# A Nanobody Against the Helix and Strand Surface of Adenylate Kinase

The surface covered by this nanobody is one face of a helix and a neighbouring stretch of strand and loop on adenylate kinase from Lactobacillales. All structures and outcomes described here come from computation, not from experiment.

Target sequence: MEYIFLSGVHGVGKSTLLERISKDKNITIESISNLIRQAGNEIKESNKLTKNIPNNQNLWKQELNKKILLDDKKIILDGHFCLLNSKGEVVVLPDNTFEGTKMSKIIFKKEKNEIIKQRIENRDNIIWELETIKLLQSLEEKRAIFFSRKFDIPLFIFDNNELYKDLLEFI

Starting nanobody, numbered sequentially rather than by an antibody scheme: EVQLVESGGGLVQAGGSLRLSCVASGINFFDFDRAWYRQPPGNERDWVATIIDDIRKYADSVKGRFTVSRDNAKNTLYLQMNSLEPEDTATYYCWDLFFGIWGQGTLVTVSS

Folding the sequences together gives this model.
């Protein structure tokens, strides 16, 4: 079953945007991290985990498929194409991360880097260098465009509120 | 197809310098955003440096000693390594962030 992938760096305002969309469209919001956590809870409930335990890359896909089968709403999967680890290394998710899924559309949420920095500092009490935010948003945007072109998936870049009605039509 | 070829490795004494090159061939959609990794003998591959646009990031172990740069006209990524230490001995790899492609590697040996 199909899902829409929402990408954007931490602090870009994805949660606020998704909350707004949910008031205007019948959607289900999921995240890869939450799907992994839900899959891990199910594994803990089983005492017979010996033969065919899937790795973490497959666990979230199985949970996503369960939710698609149980829910008649459109699913928007909140995620990233790249991350920053504790060493300061930019980690790019391999293309096969999404293998076996049906990503039908990509939405990339963009914001001014200075606003992202302010949001992270105010919300998380963590000071990020502006250069790091700039690097992550630039790469995340490039990855969204690359993935869109490679797999022929429609892409919508949401970089201002005036595009909201167009975004709803894209969904 | 995109291919990455590293060169410039060799034997150098501690305190010395080397400059590594990574030449990309094939179709490239973006400004050659790439990274350097290294694999010490018998160990896992470690991140060294990344360049995205004009922004450069370095692992703590190489900050101040290594410099990543690029020449887009030559499709070439460089790693300037100064003040080399025996701990820098490794096979150095170029990584393409978009196609997920590794080069074959170039061996750097730093002797005492």
């Amino acid at each position: 079953m199909e899902y829409i992938f929402l990408s954007g760096v931490h602090g870009v305002g994805k949660s606020t945007l998704l909350e707004r969309i949910s008031k205007d469209k019948n959607i289900t919001i999921e995240s890869i991290s939450n799907l992994i956590r839900q899959a891990g809870n199910e594994i803990k409930e089983s005492n017979k985990l010996t033969k065919n335990i899937p790795n973490n890359q497959n666990l979230w896909k199985q949970e996503l498929n369960k939710k698609i089968l149980l829910d008649d709403k459109k699913i928007i999967l909140d995620g990233h194409f790249c991350l920053l680890n504790s060493k300061g290394e930019v980690v790019v998710l391999p293309d096969n991360t999404f293998e076996g899924t049906k990503m039908s559309k990509i939405i990339f949420k963009k914001e001014k880097n200075e606003i992202i920095k302010q949001r992270i500092e105010n919300r998380d009490n963590i000071i990020w260098e502006l250069e790091t935010i700039k690097l992550l948003q630039s790469l995340e945007e490039k990855r969204a465009i690359f993935f869109s072109r490679k797999f022929d998936i429609p892409l919508f870049i949401f970089d201002n509120n005036e595009l909201y009605k167009d975004l709803l039509e894209f969904i | 197809e995109v291919q990455l070829v590293e060169s410039g490795g060799g034997l150098v004494q501690a305190g010395g310098s080397l400059r590594l090159s990574c030449v990309a061939s094939g179709i490239n959609f973006f400004d050659f955003d790439r990274a350097w990794y290294r694999q010490p003998p018998g160990n896992e591959r470690d991140w060294v440096a990344t360049i995205i646009d004009d922004i450069r990031k370095y692992a703590d172990s190489v900050k101040g000693r290594f410099t990543v740069s690029r020449d887009n006209a030559k499709n070439t990524l460089y790693l300037q390594m100064n003040s080399l230490e025996p701990e820098d001995t490794a096979t150095y790899y170029c990584w393409d962030l978009f196609f997920g492609i590794w080069g074959q590697g170039t061996l750097v040996t730093v002797s005492s």

The target helix displays nonpolar L135, L139 and F146 among polar E131, K134, S138, K142 and R143. The binder's CDR2 and CDR3 loops lie along it, while framework residues Y37 and W47 meet the target strand around E89. Each design is made from, and compared with, the best so far, called the reference.

## The middle of the helix, around L139

The I52V variant is predicted to bind more strongly than the starting nanobody. In CDR2, valine retains isoleucine's contacts with target L135 and L139, and binder F29 gains contact with target R149. The smaller branched side chain may fit more comfortably against the leucines. This design becomes the reference.

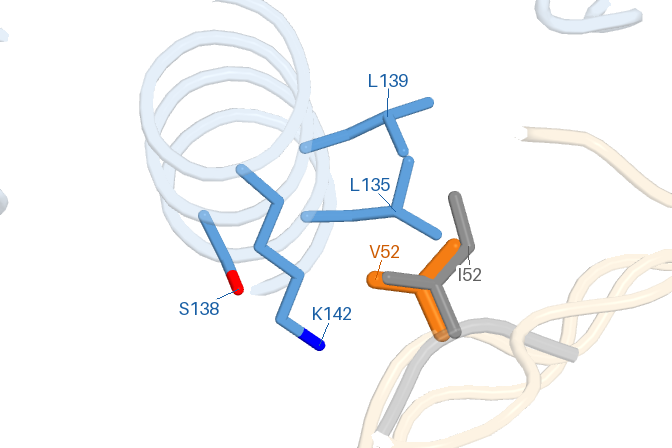
I52V beside target L135, S138, L139 and K142, with the old side chain gray, the new one orange and target residues blue. In every panel, a dashed line is a polar contact in that particular model; the text counts only contacts that most of the models share.

L97S, set against the reference, gives far weaker predicted binding. This CDR3 leucine rests against target V92, and with serine the binder has no reliable modelled placement. A small hydroxyl side chain is presumably poor cover for a nonpolar patch. L97 stays.

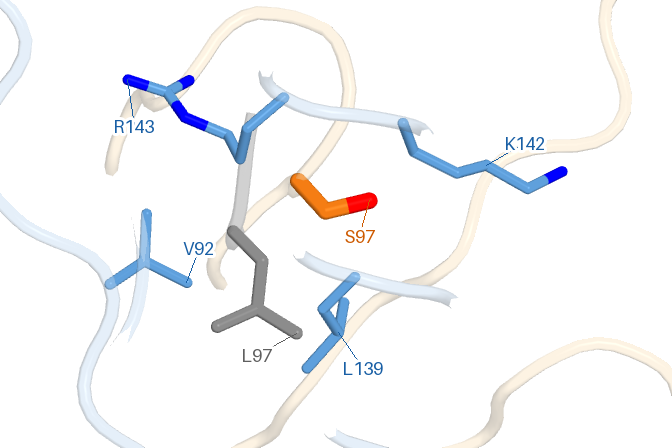
L97S with target V92, L139, K142 and R143.

Against the target, the V52A/F98Y variant is predicted to perform far worse than the reference and is discarded. Binder V52 touches target L135 and L139, while F98 in CDR3 lies against target L139, K142, R143 and F146. No dependable complex emerges after the changes, so lost bulk at 52 and an added hydroxyl at 98 both remain possible causes.

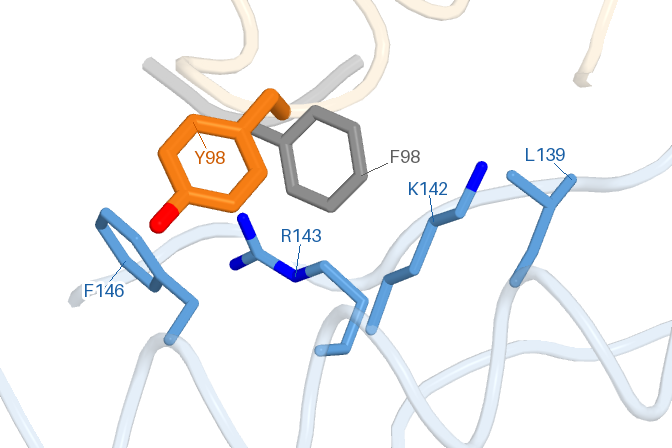
F98Y with target L139, K142, R143 and F146.

The V52F/F98G/F99S variant is expected to engage the target far less strongly than the reference, which stands. The changes put a large ring at the position facing target L135 and L139 and strip away the CDR3 rings that meet target F146. Crowding and lost nonpolar contact are plausible, but the binding geometry is too uncertain to tell.

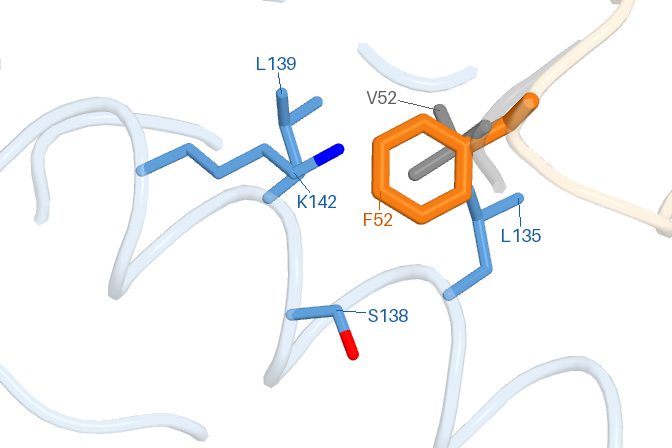
V52F with target L135, S138, L139 and K142.

## The ends of the helical face, K134 and F146

The I55L/F98I variant is a keeper, predicted to bind better. In CDR2, L55 touches target E131, K134 and L135, as isoleucine does. Binder I98 gives up target L139 but retains K142, R143, F146 and a backbone hydrogen bond to R143. Binder F29 and F30 lose contact with target F146, and F29 also with R149. These contacts do not explain the gain, though a ring at 98 is evidently dispensable. Both changes enter the reference.

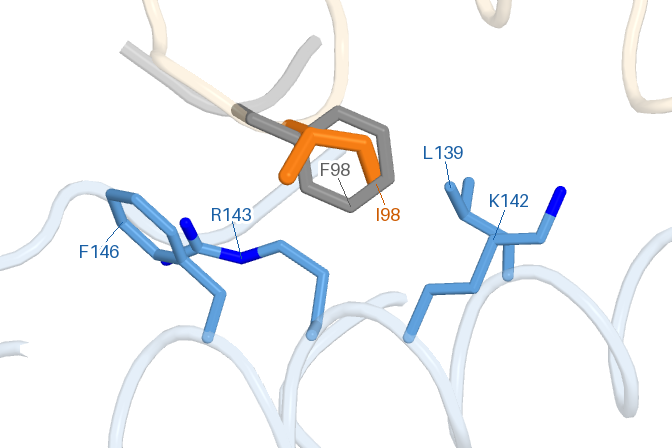
F98I with target L139, K142, R143 and F146.

The L55Q/K57N/I98S variant is expected to bind much less strongly and is set aside. In the reference, binder L55 and I98 cover opposite ends of the helical face, and K57 in CDR2 lies against target G88 and L135. The variant cannot be placed with confidence. Each change reduces hydrocarbon surface, which may account for their joint effect.

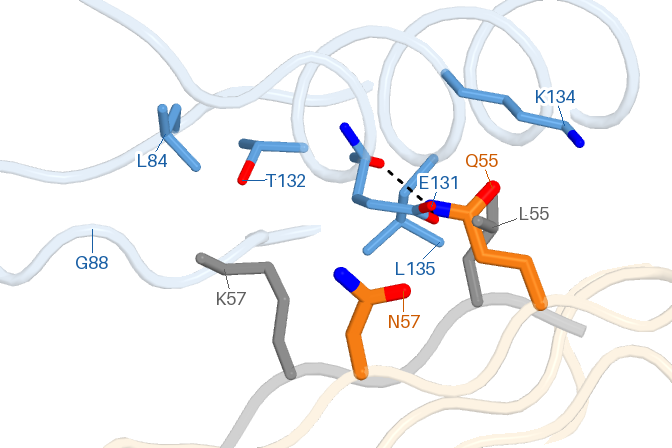
L55Q and K57N with target L84, G88, E131, T132, K134 and L135.

## The seam between helix and strand

L97I vs. the reference: weaker predicted binding. Isoleucine keeps target L139 but loses V92, which binder W95 now touches. Moving the branch closer to the backbone seems to stop the side chain from spanning helix and strand. Leucine is retained.

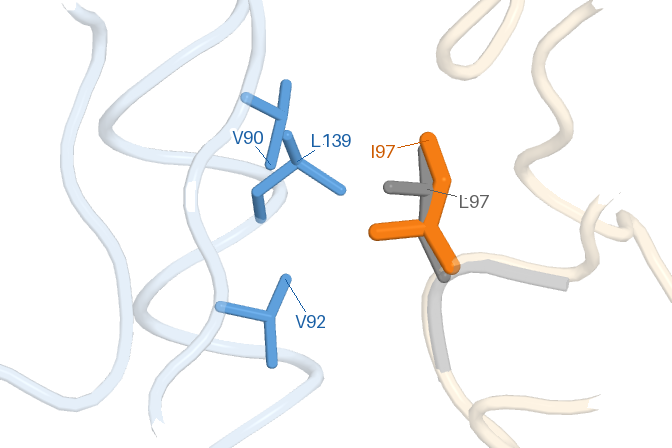
L97I with target V90, V92 and L139.

The V52L variant is predicted to perform far worse than the reference. Leucine touches target L139 but no longer L135. Elsewhere, binder I98 loses its packing against target R143, and binder W95 gains target V92. The longer, differently branched side chain may shift how the binder sits on the helix. V52 stays.

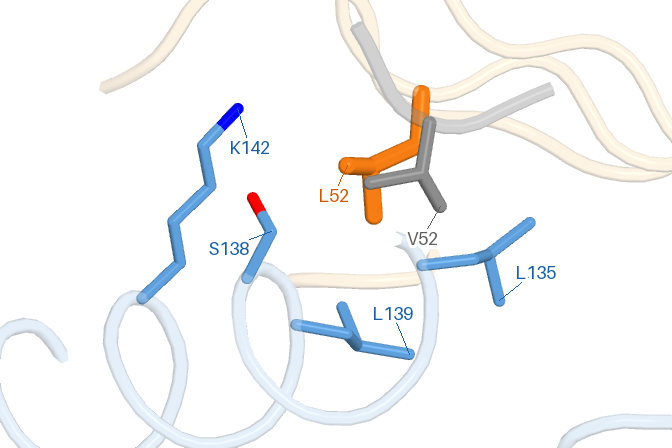
V52L with target L135, S138, L139 and K142.

## The loop at L93 and P94

The F30D/F99Y/G100Q variant is modelled to engage the target more strongly than the reference and replaces it. In CDR3, G100 has no steady target contact, whereas glutamine hydrogen bonds to the backbone of target L93 and rests against P94. Binder Y99 preserves the contact with target F146, and position 30 in CDR1 has no lasting contact before or after. The new amide contact is the most visible explanation, but no design isolates it.

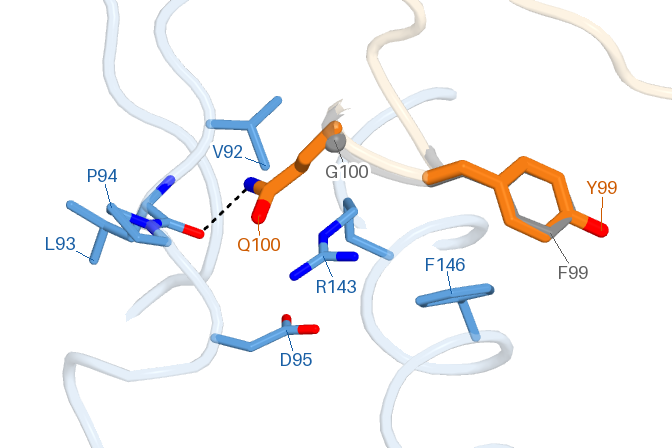
G100Q and F99Y with target V92, L93, P94, D95, R143 and F146.

The D53T/L97V/Q100M variant is one to drop, with far worse predicted binding. In CDR2, D53 forms a hydrogen bond to target S138 and a salt bridge with K142, whereas threonine offers only a hydrogen bond to K142. Binder V97 keeps target L139 but loses V92. Binder M100 touches target V92, L93, P94 and R143, yet lacks the hydrogen bond to the loop. Its broader contact apparently cannot offset the combined losses.

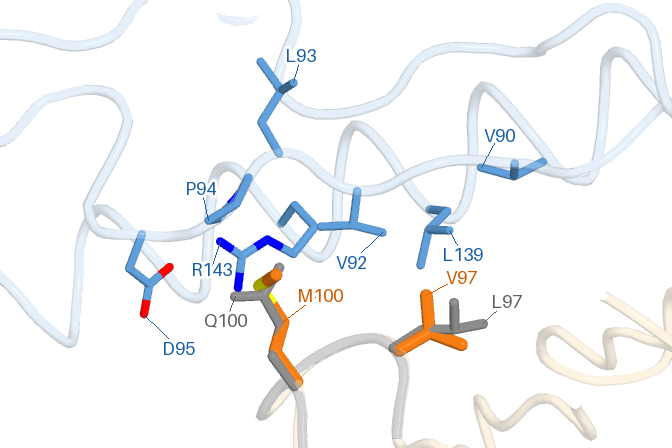
Q100M and L97V with target V90, V92, L93, P94, D95, L139 and R143.

## The helical leucines and their charged neighbours

The V52Q variant is predicted to bind far less strongly. Glutamine keeps target L135 but loses L139, while binder L55 gains contact with target E131 and binder Q100 with target V92. A long polar side chain likely suits this leucine surface poorly, since burying an amide without a hydrogen-bond partner is costly. The reference is unchanged.

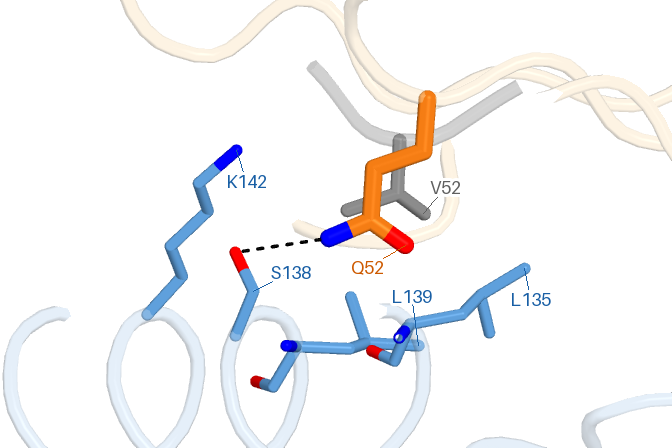
V52Q with target L135, S138, L139 and K142.

I98R vs. the reference: weaker computed binding. Arginine retains target F146 and the backbone hydrogen bond to R143, but no longer nestles against K142 and R143. Its positive charge may be repelled by theirs, whereas isoleucine can lie along their hydrocarbon stems. I98 stays.

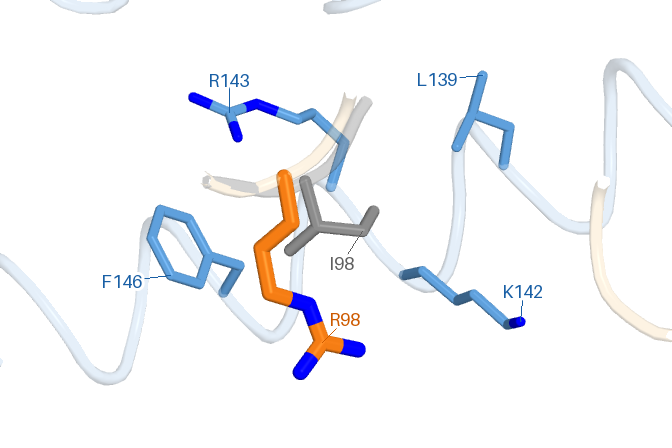
I98R with target L139, K142, R143 and F146.

Against the target, the D53N/L97Q variant is expected to perform far worse than the reference and is not kept. Binder N53 hydrogen bonds to target K142, but the salt bridge and the bond to S138 are gone. Binder Q97 still touches target V92 and L139, now with a polar side chain. The lost charge, the polarity at 97, or both could be responsible.

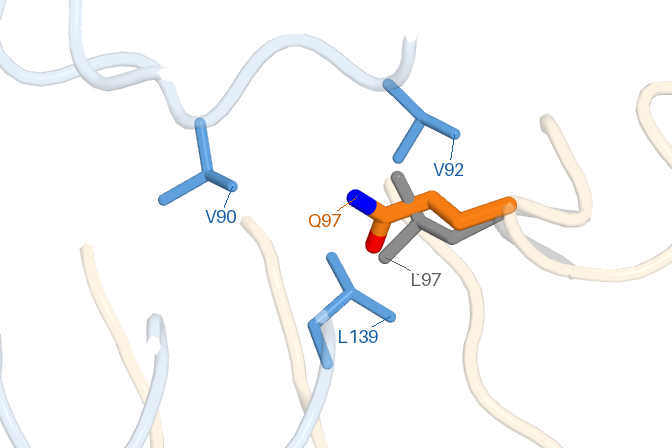
L97Q with target V90, V92 and L139.

The D53Y/I98V variant is predicted to engage the target much less strongly than the reference, which again stands. Tyrosine leans on target S138 and K142 without aspartate's hydrogen bond or salt bridge. Binder V98 keeps target K142, F146 and the backbone bond to R143, but loses its packing against R143. Target L139 also exchanges contact with binder V52 for binder D33. The lost polar pairing may matter, though its effect cannot be separated from the shortening at 98.

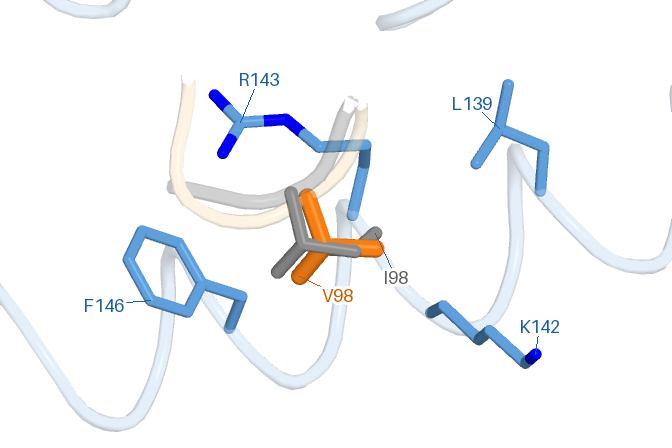
I98V with target L139, K142, R143 and F146.

## The rim near E131

The T50V/L55H variant brings no clear gain or loss in predicted binding. In CDR2, T50 grazes target L135, and valine only brushes V90 and L135. Binder H55 keeps leucine's contacts with target K134 and L135 and adds packing and a hydrogen bond with E131. Binder V52 also gains target S138, and binder K57 target L84. The added contacts bring no evident benefit, perhaps because water competes at the rim. Neither change is carried forward.

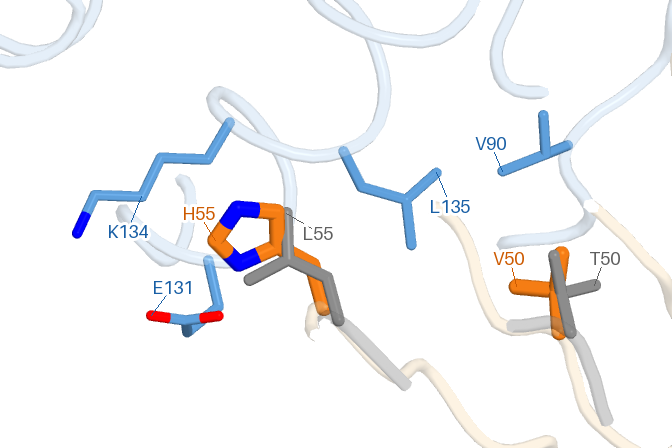
L55H and T50V with target V90, E131, K134 and L135.

## The interface as a whole

The best design overall carries F30D, I52V, I55L, F98I, F99Y and G100Q. It is predicted to bind far better than the starting nanobody, through a confidently modelled interface.

Final sequence: EVQLVESGGGLVQAGGSLRLSCVASGINFDDFDRAWYRQPPGNERDWVATIVDDLRKYADSVKGRFTVSRDNAKNTLYLQMNSLEPEDTATYYCWDLIYQIWGQGTLVTVSS

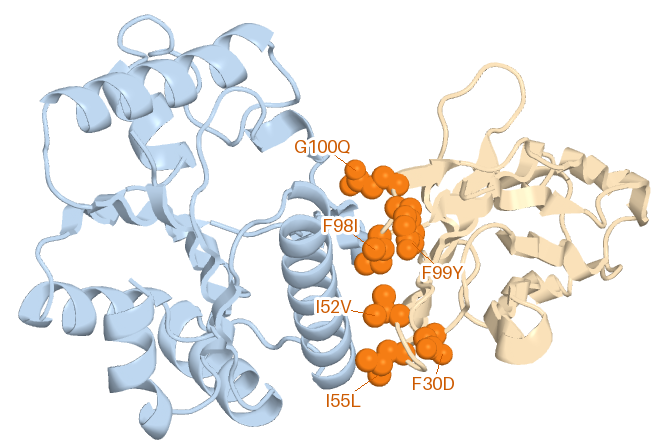
The final complex, with the target pale blue, the binder pale orange and side chains that differ from the start as orange spheres.

The predictions favor closely fitted aliphatic side chains at the centre of the binder's interface: valine at 52 against target L135 and L139, and leucine at 97 spanning target V92 and L139. Isoleucine at 98 and leucine at 55, favored as a pair, cover the ends of the helical face, and an aromatic ring at 99 meets target F146.

Around this core, the favored design supplies specific polar partners. Binder D31, D33 and D53 form salt bridges with target K142, and D53 also bonds to S138. Every design that replaces D53 fares far worse, although each carries other changes too. Binder Q100 and K57 bond to the target backbone at L93 and G88 respectively, and binder Y37, never varied, bonds to target E89.

The predictions disfavor leucine or glutamine at 52, serine or isoleucine at 97, and arginine at 98 beside the target's positive charges. On this surface they reward matching shape and chemistry, and even a swap between similar nonpolar side chains can be costly.